The binder covered a surface of a UpxY family transcription antiterminator from Rhodohalobacter, where exposed aromatic and aliphatic side chains lay among charged ones. It was a 72-residue minibinder that met this surface with two helices and the loop between them. All structures and binding outcomes described here were computed, not measured.

Target sequence: MNKDSLRSTSSQHSETMKEPTRNWYAFYLKPRHEKKASARLEEQYDFEIFCPLKEERVRWSDRWKTVTKPYIPGYLFACVTEKERRIVLEDRSVFRTVCWKGRPAVIREEEIETVKRITGHPDVEDIRLEQISPGDRVSIDSGEFRELNGIVVNVKGNRASVRLESLHSNMTFTVKRSVLNLVS

Starting binder sequence: DDDEEDERLFDLMDELIERLMEAEDDDSSSSDDPPRFSPLDILMVGQFLDGFENARAKIRALERMLRSLDDD

Backbone model:
């Protein structure tokens, strides 16, 4: 009599309702609200939150100062169920979930750990910049950007403006010289 | 206003993520599942954008990157 009661698959829909799946999602936040929203959500709801922050040392005329700023203004990550995701969206600092074609984009946990590793390391290397000049071909040695090549269009102090070759654009952006490597 | 620039920035980021995730749409057996993506793409764009000092410059960088992805 009970031959059909076994729910023939491990993901049988009826059992999924017992233990809602938690997934990592990304959220857009108001700039400068990252720490406030993260603290609030972690403390009030016990959600696992990751807000990617970068520590930078900034030299002032008379001392060094360490500041913390977001990698992307207005982002945080949260490991939540669908119901909990809607709670996150009710926070005053939260604009919306990052989506793909109208669906929340789901991030694997191992991908989050990779993000934590990358954002926990300054993406700055001391490269031999004494010969970086306008017209030089360089690559960007900044974590996952190592494959981007460009032409230096201007050098100003410890910064250089670079035009990326792979983007087929006239876009110029300014980066620290220490993340640039001369290429052949 | 700043809020309008933030909304434009978010729209462009969603669009970029959408373009990058299309290569991962081949995920297997369960086509009803939401597509999965690598947060490294978000990080790479975030590190790239950290080199620009204001929202307008970031928006322009994203627009050009999206056009580049359209090129063959």
């Amino acid at each position: 009599m009970n031959k059909d009661s076994l729910r023939s698959t491990s993901s049988q829909h009826s059992e999924t309702m017992k233990e809602p799946t938690r997934n990592w999602y990304a959220f857009y936040l108001k700039p400068r609200h990252e720490k406030k929203a993260s603290a609030r959500l972690e403390e009030q709801y016990d959600f696992e939150i990751f807000c990617p922050l970068k520590e930078e040392r900034v030299r002032w005329s008379d001392r060094w100062k360490t500041v913390t700023k977001p990698y992307i203004p207005g982002y945080l990550f949260a490991c939540v169920t669908e119901k909990e995701r809607r709670i996150v969206l009710e926070d005053r600092s939260v604009f919306r979930t990052v989506c793909w074609k109208g669906r929340p984009a789901v991030i694997r946990e191992e991908e989050i750990e990779t993000v934590k590793r990358i954002t926990g390391h300054p993406d700055v290397e001391d490269i031999r910049l004494e010969q970086i000049s306008p017209g030089d071909r360089v690559s960007i040695d900044s974590g996952e950007f190592r494959e981007l090549n460009g032409i230096v269009v201007n050098v100003k102090g410890n910064r250089a403006s670079v035009r990326l070759e792979s983007l087929h654009s006239n876009m110029t952006f300014t980066v620290k010289r220490s993340v640039l490597n001369l290429v052949s | 206003d700043d809020d309008e620039e933030d909304e434009r920035l978010f729209d462009l980021m969603d669009e970029l993520i959408e373009r990058l995730m299309e290569a991962e749409d081949d995920d297997s057996s369960s086509s009803d599942d939401p597509p999965r993506f690598s947060p490294l793409d978000i990080l790479m764009v975030g590190q790239f954008l950290d080199g620009f000092e204001n929202a307008r410059a970031k928006i322009r960088a994203l627009e050009r990157m999206l056009r580049s992805l359209d090129d063959d």

Each candidate was made from the current lead, the best design up to that point, and compared with it.

## Candidate 1

D6W+D14W was predicted to be neutral, and the starting design remained the lead. Both mutations lay in helix 1, where D6 had only grazed target F95, while D14 had hydrogen-bonded to target Y28 and formed a salt bridge with target R96. Tryptophan cannot supply that charge, but no reliable pose emerged, so the tie said little about either position.

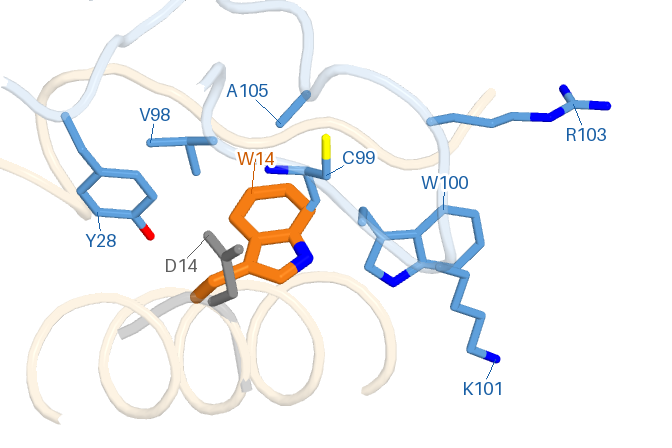
D14W, with the variant laid onto the earlier pose near target Y28, C99 and W100; in the close-ups, the old side chain is gray, the new one orange and target residues blue. Dashes in these pictures mark polar contacts in a single prediction; the description keeps to bonds found in a majority of the models.

## Candidate 2

I17E+F48G was predicted to diminish binding and was dropped. I17, in helix 1, had lightly touched target Y28 and V98; F48, in helix 2, had no consistent partner. A charge beside nonpolar groups could be costly, as could a helix-weakening glycine, but the pose was uncertain and the effects could not be separated.

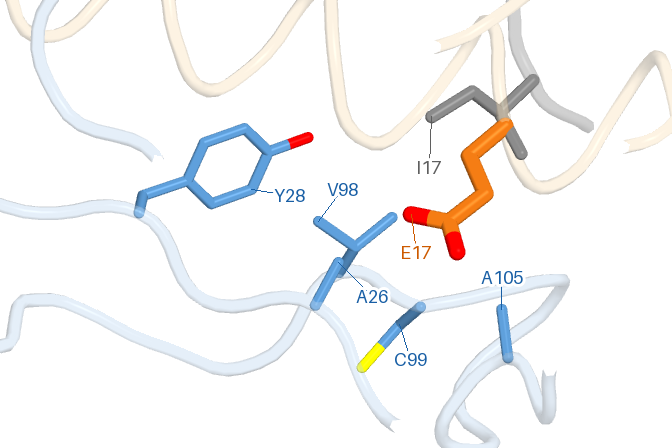
I17E, with the variant laid onto the earlier pose near target Y28 and V98.

## Candidate 3

L40F was predicted to stabilize the complex greatly, and it became the lead. In helix 2, leucine had rested against target I118. With phenylalanine the binder shifted, and the ring met target E111, V115, L167, S169 and M171, probably burying more nonpolar surface. Binder E18 also gained a hydrogen bond to target W100, and binder R36 a backbone hydrogen bond to target R108.

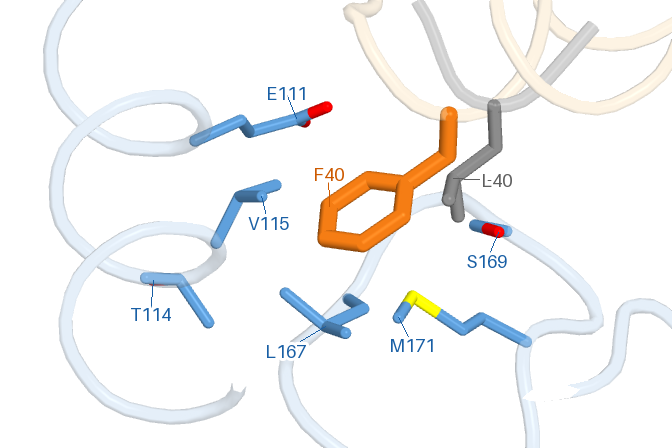
L40F, with the old binder laid onto the new pose near target V115, L167 and M171.

## Candidate 4

For P39I+Q47I, the predicted effect was neutral, and neither mutation was kept. At the start of helix 2, I39 retained most of proline's packing and added a backbone hydrogen bond to target E111. Farther along, I47 traded glutamine's faint contact with target I72 for packing against target I127, R128, L129 and M171. The added contacts brought no net benefit.

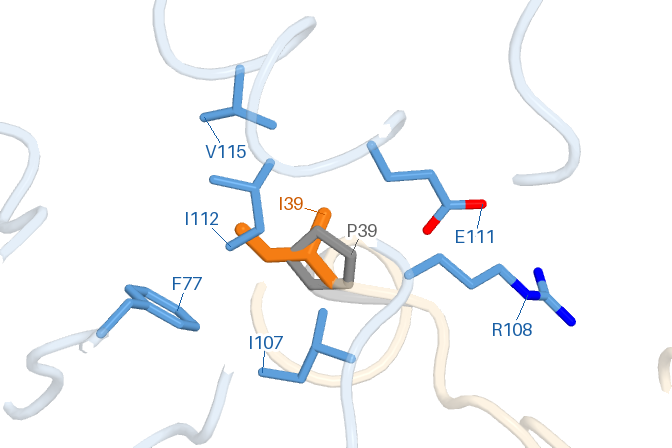
P39I beside target F77, E111, I112 and V115.

## Candidate 5

E7A was predicted to leave binding about the same and was not adopted. It removed a salt bridge from helix 1 to target R96. That bridge seemed dispensable, perhaps because binder D11 and D14 were also placed to pair with the arginine.

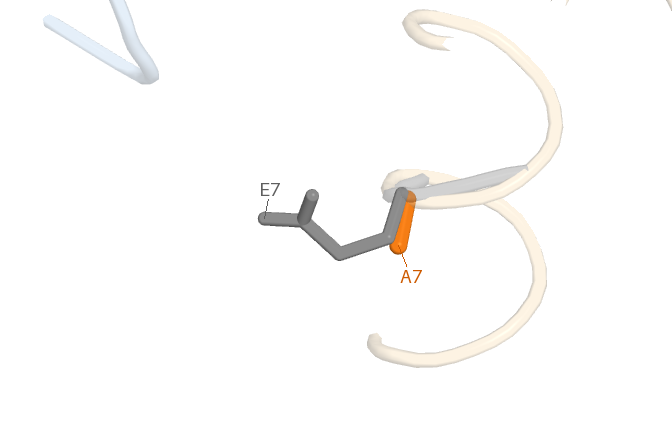
E7A, with the old binder laid onto the new pose and no target residue close enough to draw.

## Candidate 6

With F40I, the binder was predicted to bind far more weakly, so F40 stayed. Isoleucine lost the ring's contacts and merely brushed target F145. The pose shifted, and the binder's loop lost its backbone hydrogen bonds to target R108. Hydrophobicity alone was apparently insufficient without the reach of a flat ring.

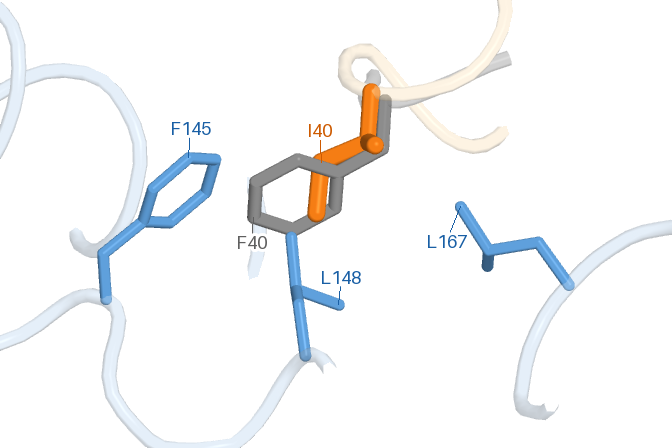
F40I, with the old binder laid onto the new pose near target F145, L148 and L167.

## Candidate 7

M13V was predicted to be deleterious and was set aside. Both side chains packed from helix 1 against target Y28, although binder E18 lost its hydrogen bond to target W100. Short, branched valine may have fitted the tyrosine less well than flexible methionine.

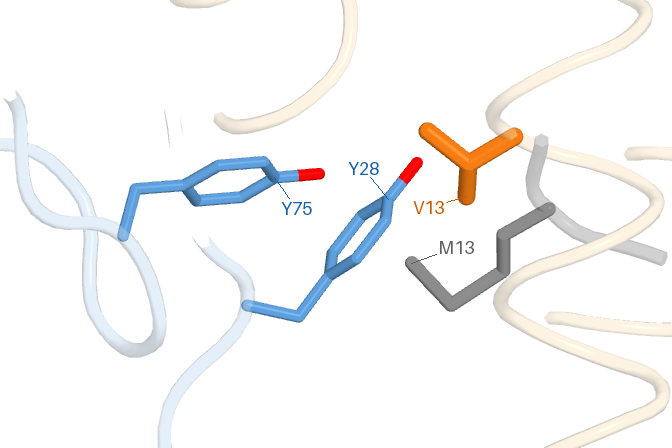
M13V beside target Y28 and Y75.

## Candidate 8

I17A was predicted to destabilize the complex, leaving the lead unchanged. Alanine lost the light contacts with target Y28 and V98, and binder I42 no longer packed against target F77. Isoleucine may have helped brace the binder's interface, which would also fit the result for I17E+F48G.

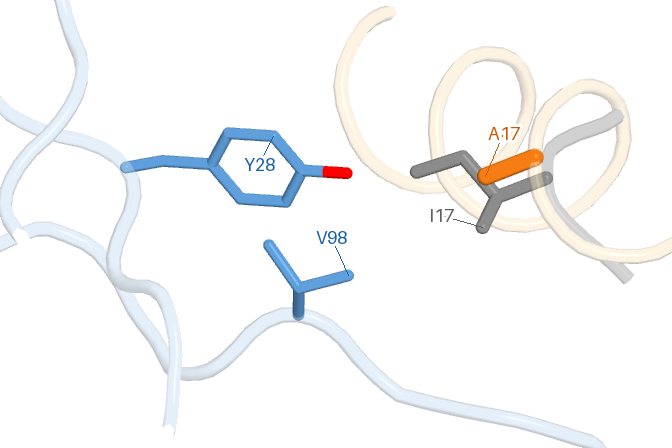
I17A near target Y28 and V98.

## Candidate 9

The loop mutation S38F was predicted to diminish binding and was rejected. Serine had hydrogen-bonded to target E111, whereas phenylalanine lay against target A105 and I107. The binder moved, and its R36 lost the backbone bond to target R108. New packing seemingly could not replace a small polar anchor just ahead of helix 2.

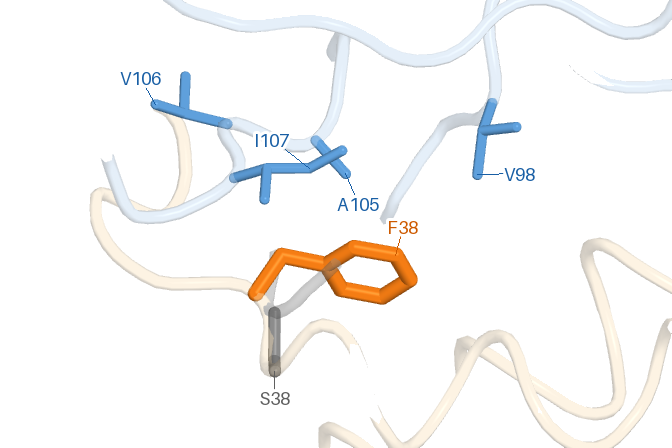
S38F, with the old binder laid onto the new pose near target A105 and I107.

## Candidate 10

M13L was predicted to be strongly deleterious, so methionine stayed. Leucine still touched target Y28, while binder E7 lost its salt bridge to target R96 and binder E18 its hydrogen bond to target W100. These changes did not readily explain so large a penalty, but together with M13V it suggested a preference for an unbranched chain.

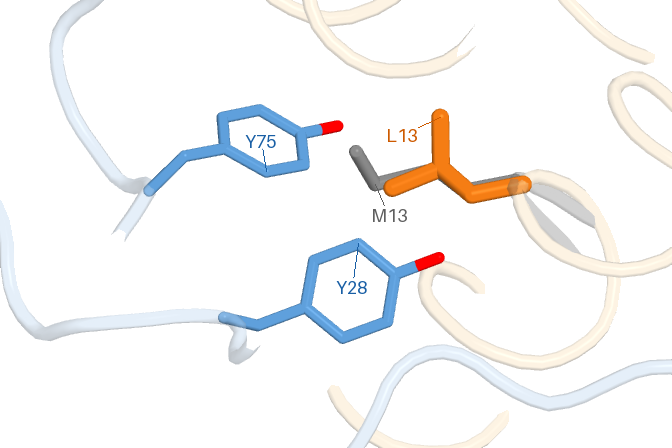
M13L, with the old binder laid onto the new pose near target Y28 and Y75.

## Candidate 11

The prediction for E24D was neutral, and the lead was retained. Shortening this helix 1 side chain preserved its charge but removed its contact with target H168, which apparently contributed little.

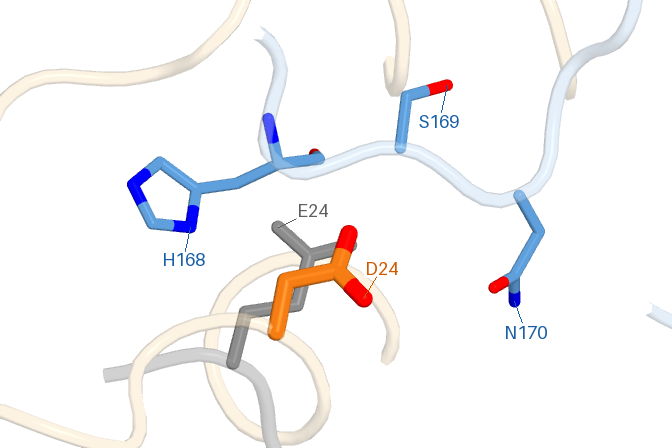
E24D near target H168, S169 and N170.

## Candidate 12

F10Y+F40Y was predicted to destabilize the complex severely and was discarded. In helix 1, Y10 kept the packing against target Y28, F95 and R96 and added a hydrogen bond to the backbone of target L29. In a shifted pose, Y40 still met target E111 and V115 but lost L167, S169 and M171. Its hydroxyl may have suited that largely nonpolar patch poorly, though neither mutation was tried alone.

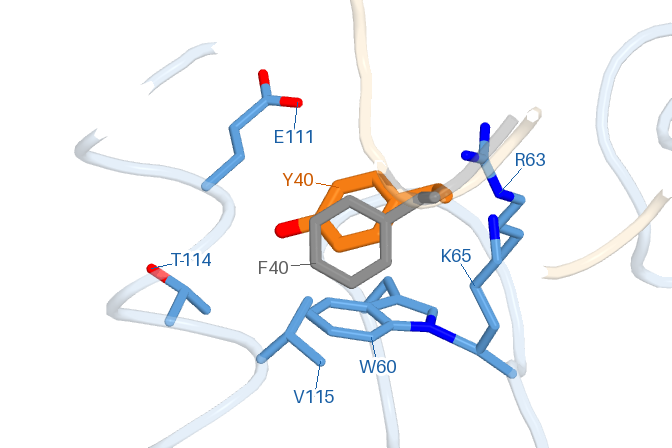
F40Y, with the old binder laid onto the new pose near target E111, T114 and V115.

## Candidate 13

Q47Y was predicted to diminish binding sharply and was not kept. Tyrosine packed against target I72, which glutamine had only grazed. The contacts did not explain the loss, although the earlier tolerance of I47 alongside I39 hinted that ring bulk mattered more than polarity.

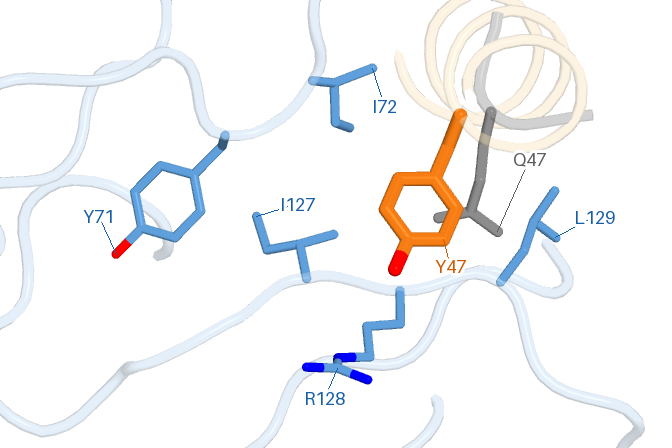
Q47Y beside target I72, I127 and L129.

## Candidate 14

L43I+G46A, both in helix 2, was predicted to be beneficial and became the lead. I43 kept leucine's contact with target I72 and exchanged target P52 and F77 for V115. A46 packed against target Y75, where glycine had made a backbone hydrogen bond. Alanine also favors a helix more than glycine does, but the gain could not be assigned to either mutation.

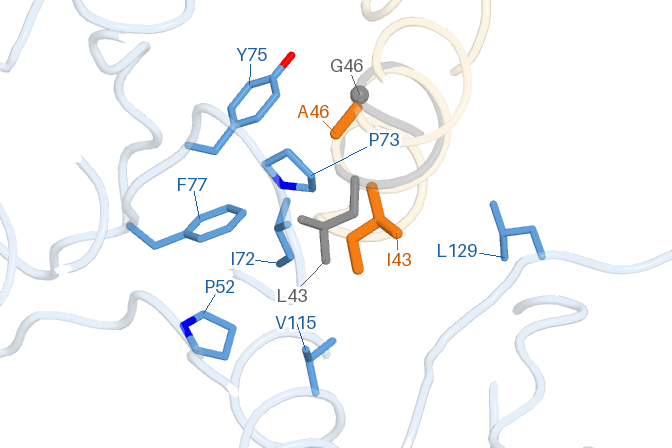
L43I+G46A near target I72, Y75, F77 and V115.

## Candidate 15

P39I, now added alone, was predicted to boost binding and was carried forward. Isoleucine kept contact with target F77, E111 and I112, exchanged target I107 for V115, and hydrogen-bonded to E111 through its backbone, probably using the amide hydrogen that proline lacks. Binder I43 also reached target L129, and binder D72 paired with target K156. In the earlier pairing, Q47I may have masked this benefit, or the benefit may have required L43I+G46A.

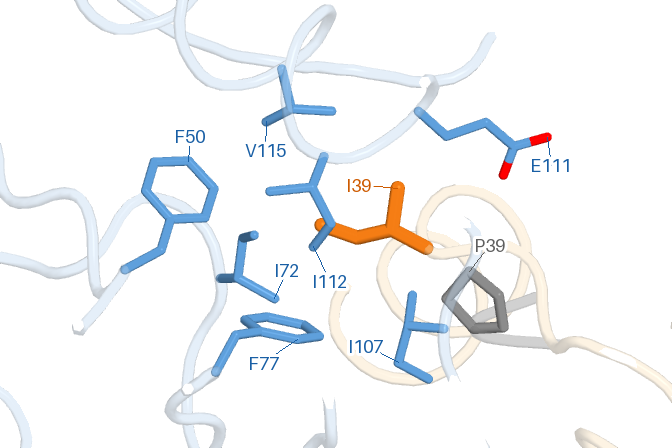
P39I among target F77, E111, I112 and V115.

## Candidate 16

F37L was predicted to be neutral and was not adopted. Leucine kept the loop's backbone hydrogen bonds to target V106 and R108 and its packing against target W100 and A105, while exchanging target V98 for I107. The backbone pairing may have mattered more than an aromatic ring here.

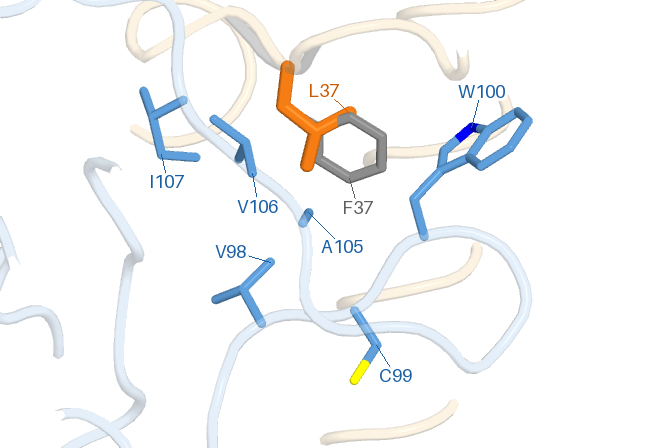
F37L beside target W100, A105, V106 and I107.

## The final design and its interface

Candidate 15, carrying P39I+L40F+L43I+G46A, was the best design overall. It was predicted to bind far more tightly than the starting design, with a confidently modelled interface.

Final binder sequence: DDDEEDERLFDLMDELIERLMEAEDDDSSSSDDPPRFSIFDIIMVAQFLDGFENARAKIRALERMLRSLDDD

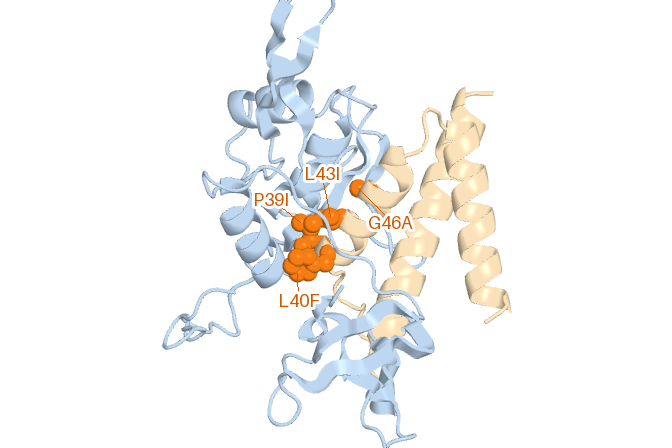
The final complex, with the target pale blue, the binder pale orange and side chains that differ from the start as orange spheres.

The predictions favored a hydrophobic face on binder helix 2, set against target I72, Y75, F77, V115 and L129. Phenylalanine at 40 gave the largest gain, with further gains from isoleucine at 39 and from isoleucine at 43 combined with alanine at 46. Binder Q47 finished hydrogen-bonded to the backbone of target I127 and L129.

On helix 1, the predictions favored methionine at 13 and isoleucine at 17, near target Y28. Binder F10 packed alongside them and acidic side chains surrounded target R96, although E7 was dispensable. In the binder's loop, position 37 accepted phenylalanine or leucine while pairing with the target backbone, and position 38 preferred a small hydrogen-bonding serine facing target E111.

The predictions argued against valine or leucine at binder position 13, alanine at 17, phenylalanine at 38, isoleucine at 40 and tyrosine at 47, and against the pairs I17E+F48G and F10Y+F40Y.